Designing a minibinder against dual specificity protein phosphatase 1

Exposed aromatic rings are most easily covered by nonpolar side chains, while hydroxyls, backbone amides and arginines need polar partners when they lose their water. This site on dual specificity protein phosphatase 1, from ray-finned fish (Actinopteri), puts both kinds of chemistry side by side, and a 66-residue helical binder has to accommodate them together.

Target sequence: MVIMEVPSIDCNAFRSLLEGDGPGCLVLDCRSFFAFNTAHIPGSANVRFSTIVRRRARGGLGLEHIIPNEETRSRLLAGEYQAVVFLDERSLDFDQVKKESTLLLAVCALCRYPCGTRVFLLRGKS

Starting binder: NNMSQEEAEELLEDAVLEMNKRGNYRDARRYMALRRRAMRIPSKEERRRALARLGREAMRRLRAMQ

In silico complex, binder last:
Amino acid sequence: MVIMEVPSIDCNAFRSLLEGDGPGCLVLDCRSFFAFNTAHIPGSANVRFSTIVRRRARGGLGLEHIIPNEETRSRLLAGEYQAVVFLDERSLDFDQVKKESTLLLAVCALCRYPCGTRVFLLRGKS
Amino acid sequence: NNMSQEEAEELLEDAVLEMNKRGNYRDARRYMALRRRAMRIPSKEERRRALARLGREAMRRLRAMQ
Repeated sequence: MVIMEVPSIDCNAFRSLLEGDGPGCLVLDCRSFFAFNTAHIPGSANVRFSTIVRRRARGGLGLEHIIPNEETRSRLLAGEYQAVVFLDERSLDFDQVKKESTLLLAVCALCRYPCGTRVFLLRGKS
Repeated sequence: NNMSQEEAEELLEDAVLEMNKRGNYRDARRYMALRRRAMRIPSKEERRRALARLGREAMRRLRAMQ
């Protein structure tokens, strides 16, 4: 599987994206379920797979695996989001993302569905 | 046993996610609360053992569901 480079944005760039007159962003939070339930960006969705699913993802995952909510998938495929923004606990540049991470698997799954929506990684504070 | 805290939390998370998927919200919330309590244990080794026990118990509970 070959994946294209995914640009990172910092908090200021993310805020600027949200301040535009365009449609909202879809924020996909790849942190653990426990971290997400402690605190998360309002409106964001938690993307999680079991360890078995992560180990078996040799052929890649479908969009329904990363976005199980049917309405959210339909809105994404209809172009209703100006961007998709991924994050995890360490939200780094793309070249630092671990090979078997939930983040990498989710980005790869989305990139197979060329819906024209821009995709970013939200850079954390480091 | 030699399960790391990270491995224990993954096991527990797998169980909780599946409980939620199957509509067993009561058990899922219970294990989330037990996990929060275990995370407050100051001893690293005691915390690791507590989380490992929770992960195994949660998976056993999940397997007992139909």

The target offers Phe33, Phe34 and Asn37 on one helix, and a loop carrying Arg48, Phe49 and Ser50 that leads into a helix at Thr51. The binder meets them with its first two helices. Each step mutates the working design, meaning the best so far, and is compared with it. Mutations always refer to the binder. All structures and effects come from computational prediction, and none has been confirmed by experiment.

Step 1. E10M+E13S+L17A+M32A. In the binder's first helix, Glu10 touches target Thr51 and pairs with Arg54, while Leu17 rests on Phe33. Glu13 lies against target Ser32, Phe33 and Phe34, hydrogen bonds to the Phe33 backbone and forms a salt bridge with Arg48. Second-helix Met32 covers target Phe33, Phe34 and Asn37. Predicted binding is greatly reduced, and no reliable pose emerges. Charge pairing and ring coverage are removed together, so their effects cannot be separated.

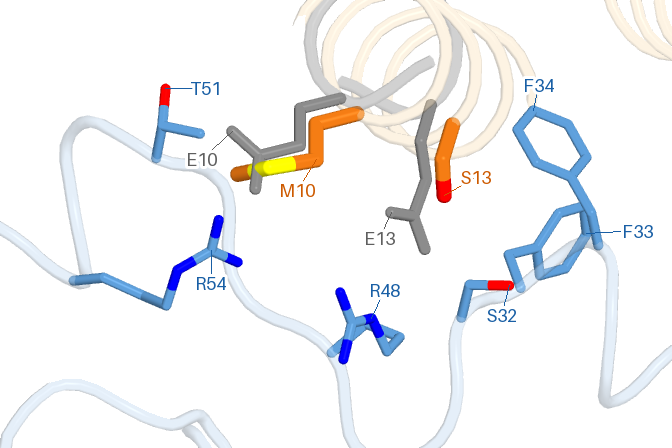
E13S and E10M overlaid on the earlier pose near target Phe33, Arg48, Thr51 and Arg54, with old side chains gray, new ones orange and target residues blue. Only one of the repeated predictions is pictured each time, with dashes for its possible hydrogen bonds; the text goes by what most predictions agree on, which may be fewer bonds.

Step 2. D27L replaces a second-helix aspartate that has no consistent contact with the target. Predicted binding is essentially unchanged, and the mutation is not kept. Leucine also stays clear of the target, which probably explains why swapping charge for hydrocarbon matters little.

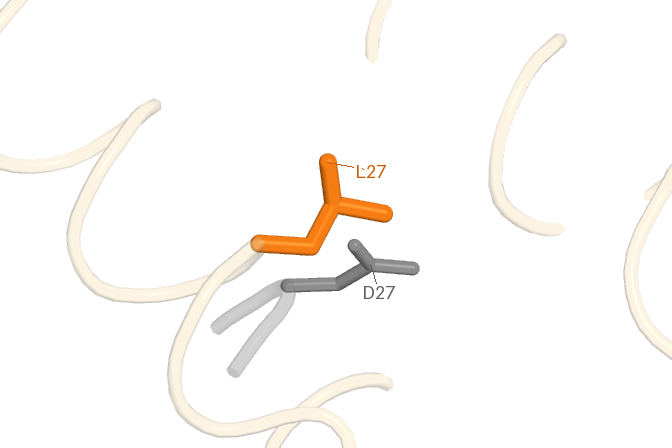
D27L, with no target residue near enough to be drawn.

Step 3. L17I moves the branch point of a side chain that rests on target Phe33. The variant is a poorer predicted binder. Isoleucine still reaches Phe33 and adds Arg48, so lost contacts are not the explanation. Branching next to the backbone may fit this spot, or the helix, less well.

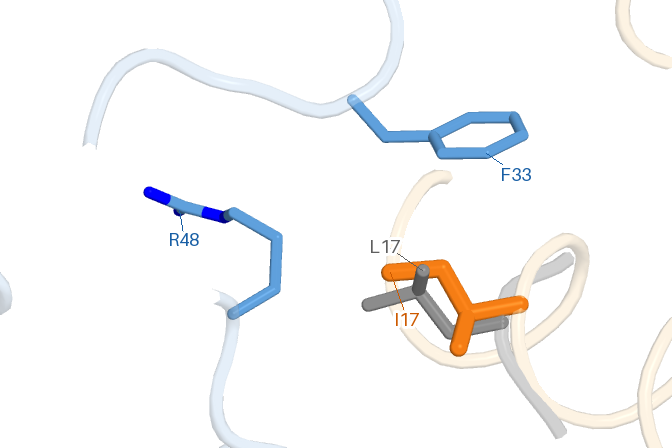
L17I beside target Phe33 and Arg48.

Step 4. L17W+R35V alters the leucine on target Phe33 and the second-helix arginine that lies against target Phe34. Predicted binding is sharply reduced, with no dependable placement of the binder. Tryptophan may be too bulky or valine too short, but neither is tested alone.

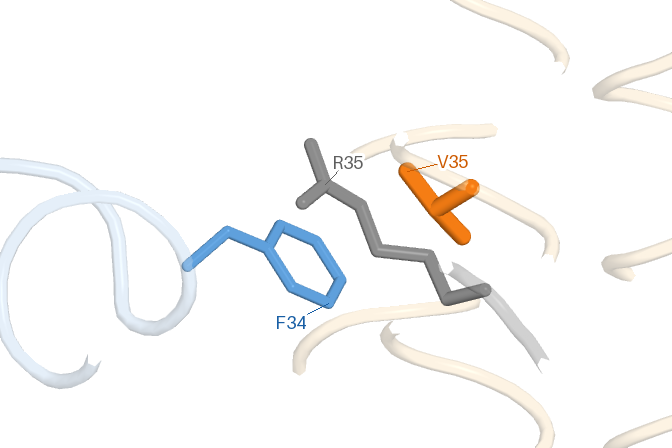
R35V near target Phe34.

Step 5. E10D+E13R+L17K+N20L changes the glutamates paired with target Arg54 and Arg48, the leucine on Phe33, and first-helix Asn20, which grazes that same ring. This is a much poorer predicted binder, and its pose is uncertain. Placing positive charges near target Arg48 is a plausible cause, though the other mutations may contribute.

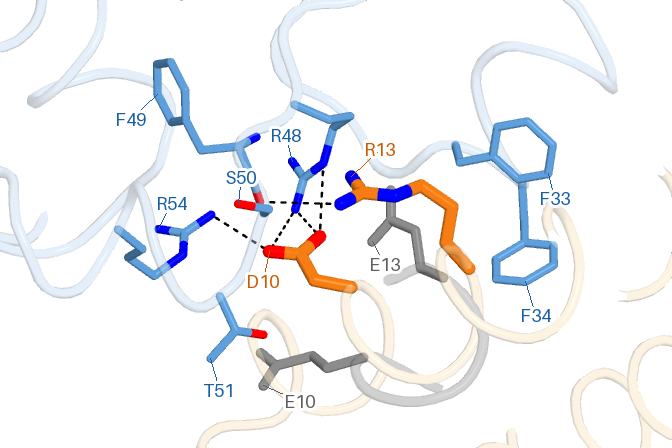
E13R and E10D with target Phe33, Phe34, Arg48, Thr51 and Arg54.

Step 6. L17Y puts a phenol in place of the leucine against target Phe33. Predicted binding is greatly reduced, and this mutation alone leaves the complex without a trustworthy pose. Taken with isoleucine, it suggests that position 17 is sensitive to side-chain shape.

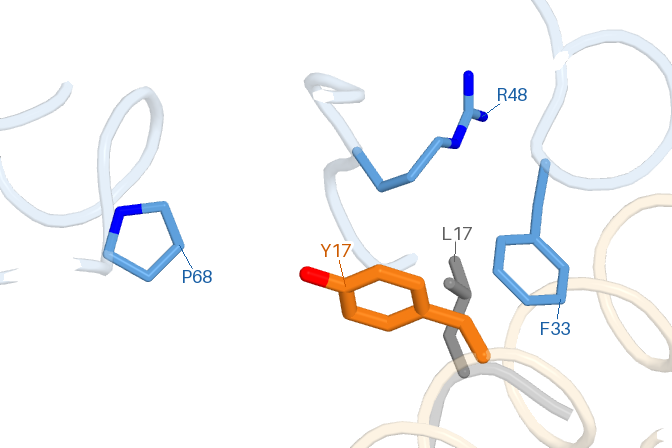
L17Y with target Phe33, Arg48 and Pro68.

Step 7. E13F+V16A replaces the glutamate bonded to target Arg48 and the Phe33 backbone, along with a first-helix valine that touches the Phe33 ring. The result is a far poorer predicted binder with no settled orientation. Phenylalanine cannot make either polar bond, and alanine offers less cover, so both could be responsible.

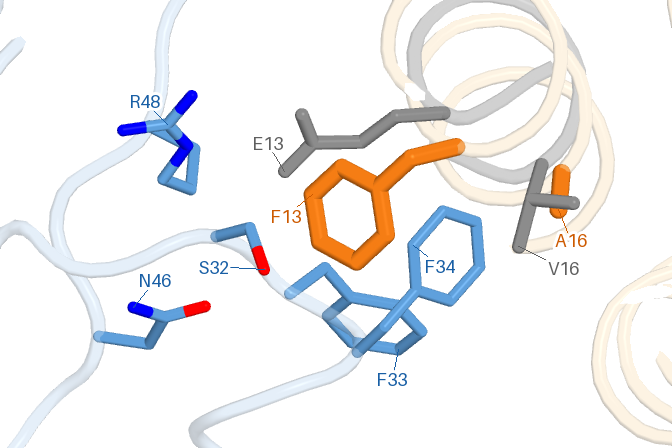
E13F and V16A overlaid on the earlier pose near target Phe33, Phe34 and Arg48.

Step 8. E9K+E13I+L17A+R35L involves first-helix Glu9, which only brushes target Phe34, together with Glu13 at Arg48, Leu17 on Phe33 and Arg35 on Phe34. Predicted binding is strongly reduced, and the binder cannot be placed reliably. Losing the Glu13 carboxylate is again a suspect, but it comes with other changes on both rings.

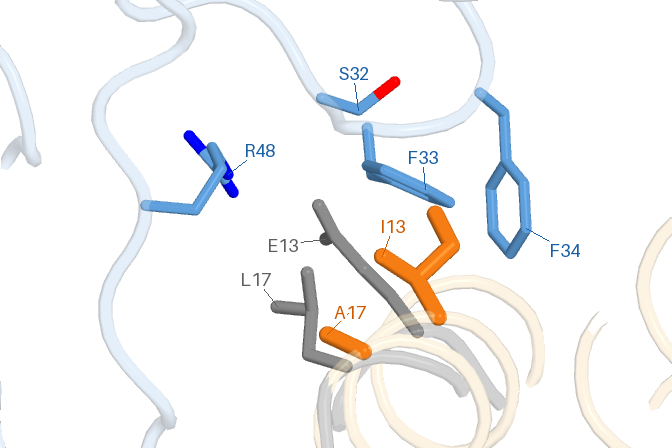
E13I and L17A overlaid on the earlier pose near target Ser32, Phe33, Phe34 and Arg48.

Step 9. E10T+D14T+M32L+R35H acts on both helices. Binder Glu10 meets target Thr51 and Arg54, and Asp14 touches Ser50 and hydrogen bonds to the side chain and backbone of Thr51. Binder Met32 and Arg35 lie on the phenylalanine patch. The variant is a much poorer predicted binder, lacking a credible pose. An aspartate is well suited to accepting a backbone hydrogen bond at the start of a helix, and threonine may be a weak substitute, although nothing here isolates it.

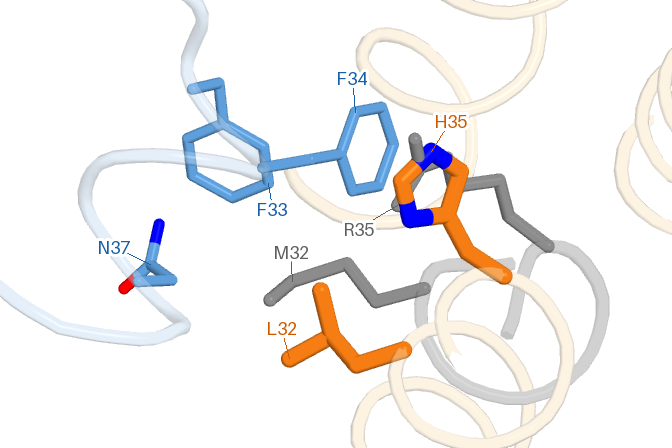
M32L and R35H near target Phe33, Phe34 and Asn37.

Step 10. E10R+L12I+D14N+L17R changes both acids near target Thr51 and the first-helix leucines on target Phe34 and Phe33. Predicted binding is heavily reduced, and the pose is unresolved. The binder becomes more positive opposite target Arg48 and Arg54, so repulsion may add to any packing penalty.

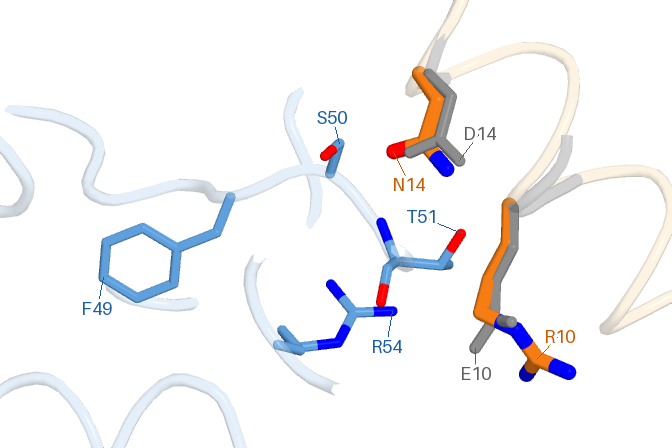
D14N and E10R overlaid on the earlier pose near target Ser50, Thr51 and Arg54.

Step 11. D14E lengthens the acid that touches target Ser50 and bonds to Thr51. Predicted binding is about the same, so the starting sequence remains the working design. Glutamate keeps the hydrogen bond to the Thr51 side chain but gives up the backbone bond and Ser50 contact, and binder Glu10 loses its salt bridge to target Arg54. Those interactions appear dispensable, at least with an acid still at position 14.

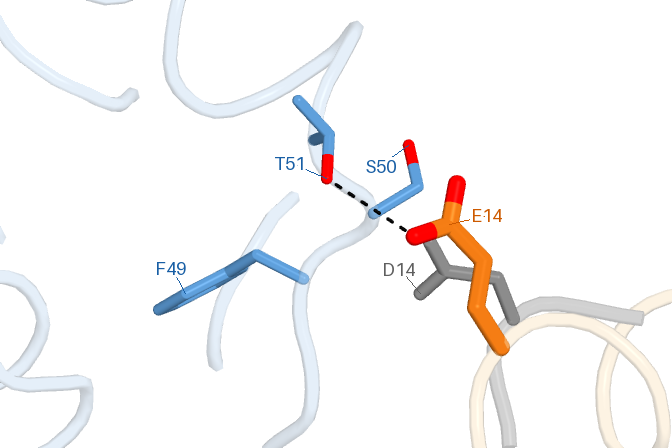
D14E beside target Phe49, Ser50 and Thr51.

Step 12. M19I+R35H replaces a first-helix methionine with no lasting target contact and the arginine against target Phe34. Predicted binding is improved, and both mutations enter the working design. His35 still lies on Phe34, and Ile19 stays away from the target. A compact ring may suit Phe34, or isoleucine may steady the binder, but the contacts do not say which.

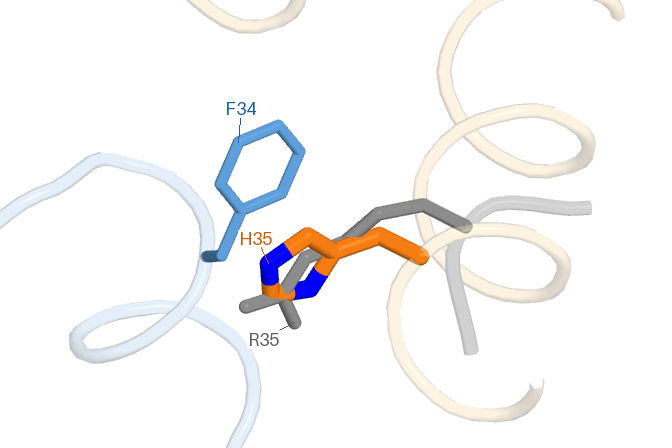
R35H against target Phe34.

Step 13. L62F enlarges a third-helix residue that makes no regular contact with the target. The variant is a better predicted binder and becomes the working design. Phe62 only skims target Ile52, but binder Leu17 now reaches target Phe49 and Glu18 reaches Ser50. The benefit may therefore be indirect, through how the first helix is seated.

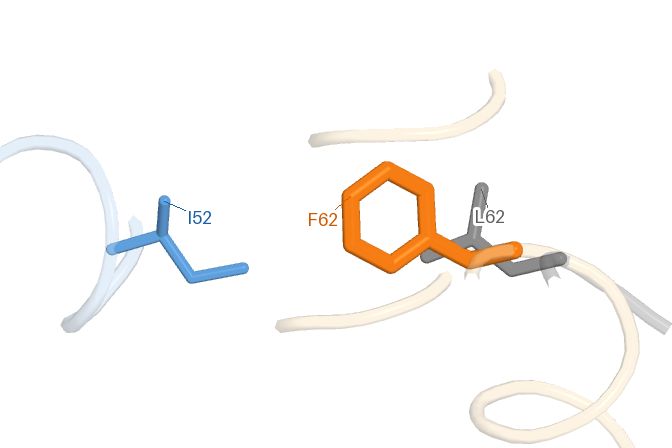
L62F near target Ile52.

Step 14. E9L+V16L+A28V+M32L surrounds the aromatic patch. Binder Glu9 brushes target Phe34, Val16 now touches both rings, second-helix Ala28 has no stable contact, and Met32 spans both rings and Asn37. Predicted binding is improved, and all four mutations are carried forward. Val28 newly reaches target Phe33, Leu16 covers both rings, Leu9 remains marginal, and Leu32 keeps Phe33 and Asn37 but leaves Phe34. The packing gained at Phe49 and Ser50 in step 13 is lost.

Closer aliphatic enclosure of Phe33 is a reasonable explanation, though no single mutation can be credited. With M32L and R35H now both accommodated, suspicion for step 9 shifts toward its threonines.

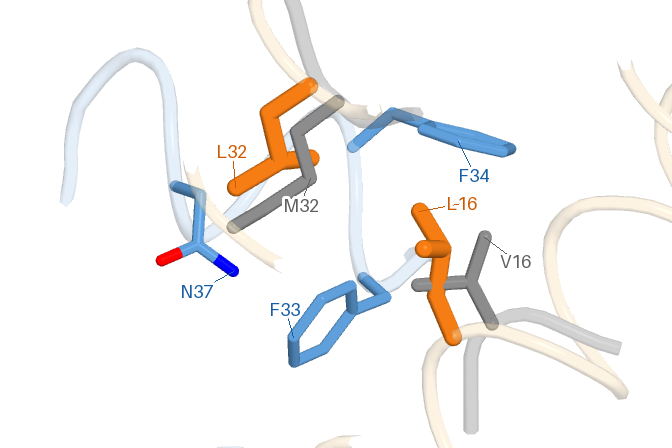
M32L and V16L around target Phe33, Phe34 and Asn37.

Step 15. L17F replaces a leucine that now sits among target Phe33, Arg48 and Ser50. Predicted binding is greatly reduced. The new ring touches Phe33, Asn46 and Arg48, while binder Glu10 and Asp14 stop packing against target Thr51. The ring seems to displace the helix, consistent with the earlier sensitivity to shape.

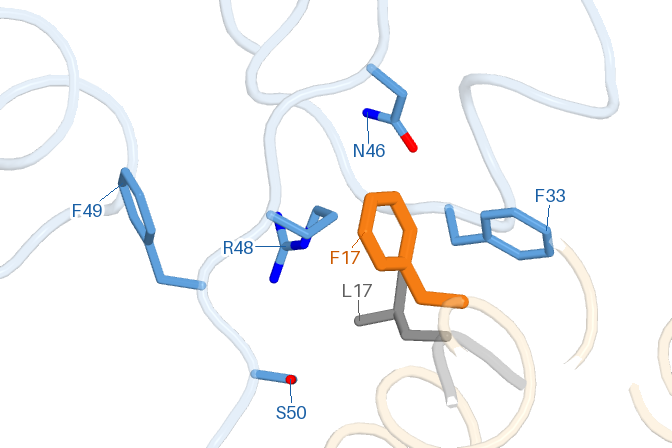
L17F among target Phe33, Asn46, Arg48 and Ser50.

Step 16. E13D+L16F+E18M+L32I alters Glu13 at target Arg48 and the Phe33 backbone, Leu16 on both rings, and Leu32 on Phe33 and Asn37. It also replaces first-helix Glu18, which hydrogen bonds to target Ser50 and touches Ile52. This is a far poorer predicted binder, with no convincing pose. Aspartate may fall short of its partners and methionine gives up the acid at Ser50, but the reshaped nonpolar residues could matter as much.

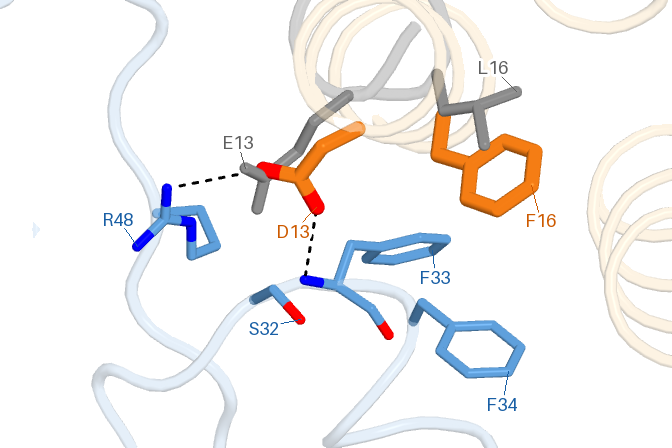
E13D and L16F near target Ser32, Phe33, Phe34 and Arg48.

Step 17. R30Y+H35W changes a second-helix arginine that lacks a persistent target contact and the histidine on target Phe34. Predicted binding is effectively unchanged, and neither mutation is retained. Tyr30 stays off the target, and Trp35 lies on Phe34 as histidine does. Position 35 apparently has room for a larger ring, with no evident gain.

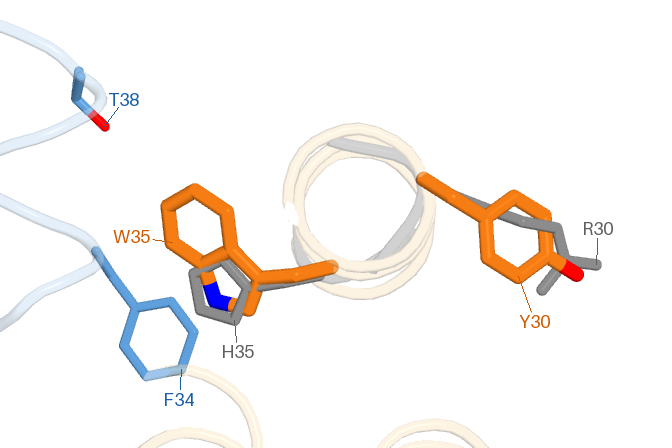
H35W and R30Y with target Phe34 and Thr38.

Step 18. L17M+F62Y changes the leucine among target Phe33, Arg48 and Ser50, and the phenylalanine at the edge of Ile52. Predicted binding is reduced. Met17 keeps the same neighbors, but Tyr62 no longer reaches the target. Binder Asp14 loses its packing on target Thr51, and Glu18 loses its hydrogen bond to Ser50. Either mutation might have shifted the first helix.

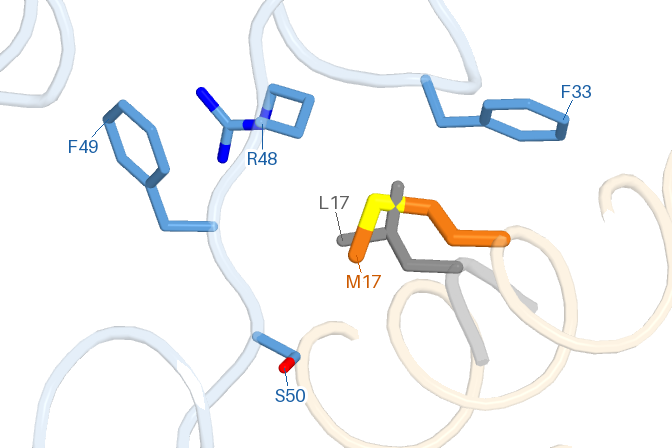
L17M beside target Phe33, Arg48, Phe49 and Ser50.

Step 19. L16F replaces the leucine spanning target Phe33 and Phe34. The variant is a much poorer predicted binder. Phe16 touches both rings, yet binder Leu17 and Asn20 come away from target Phe33, and Glu10 from Thr51. The larger side chain probably props the helix off the surface, which could also account for step 16.

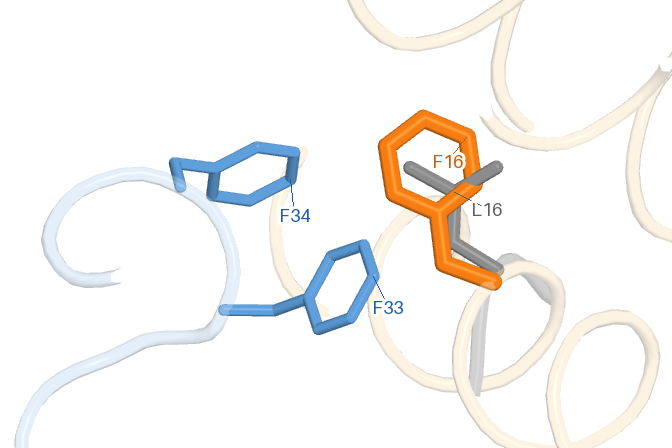
L16F against target Phe33 and Phe34.

The best design overall comes from step 14 and carries E9L+V16L+M19I+A28V+M32L+R35H+L62F. It is a far better predicted binder than the start, and its interface is modelled with confidence.

Final binder: NNMSQEEALELLEDALLEINKRGNYRDVRRYLALHRRAMRIPSKEERRRALARLGREAMRRFRAMQ

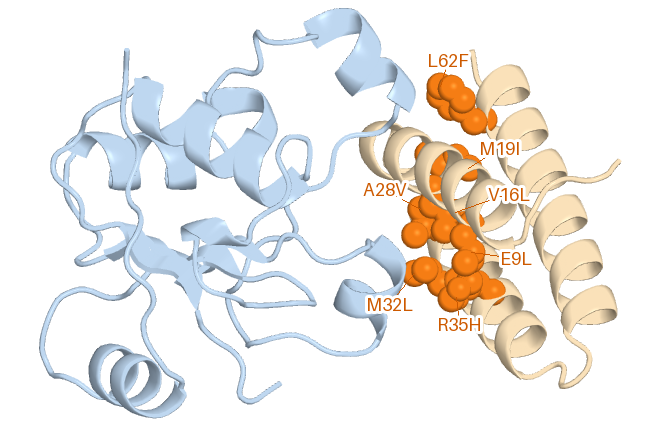
The whole final complex, with the target pale blue, the binder pale orange and side chains that differ from the start as orange spheres.

The predictions favor aliphatic side chains around the target's aromatic pair. Binder Leu16, Leu17, Val28 and Leu32 surround Phe33, with Asn20 alongside, while Leu12, Leu16 and His35 cover Phe34. Leucine is preferred at 17, where isoleucine fares worse and phenylalanine or tyrosine far worse. Phenylalanine should also be avoided at 16. Position 35 is more permissive, accommodating arginine, histidine or tryptophan. At the periphery, Phe62 is favored over leucine, perhaps for its effect on the first helix.

On the polar side, the predictions favor keeping Glu13 for target Arg48 and the Phe33 backbone, although it is only ever replaced in combination. Position 14 takes either acid opposite Thr51, and Glu18 supplies a hydrogen bond to Ser50. Glu10 stays against Thr51, but its salt bridge to Arg54 is absent from the final model. Combinations that remove these acids or put positive charge on this face are consistently disfavored.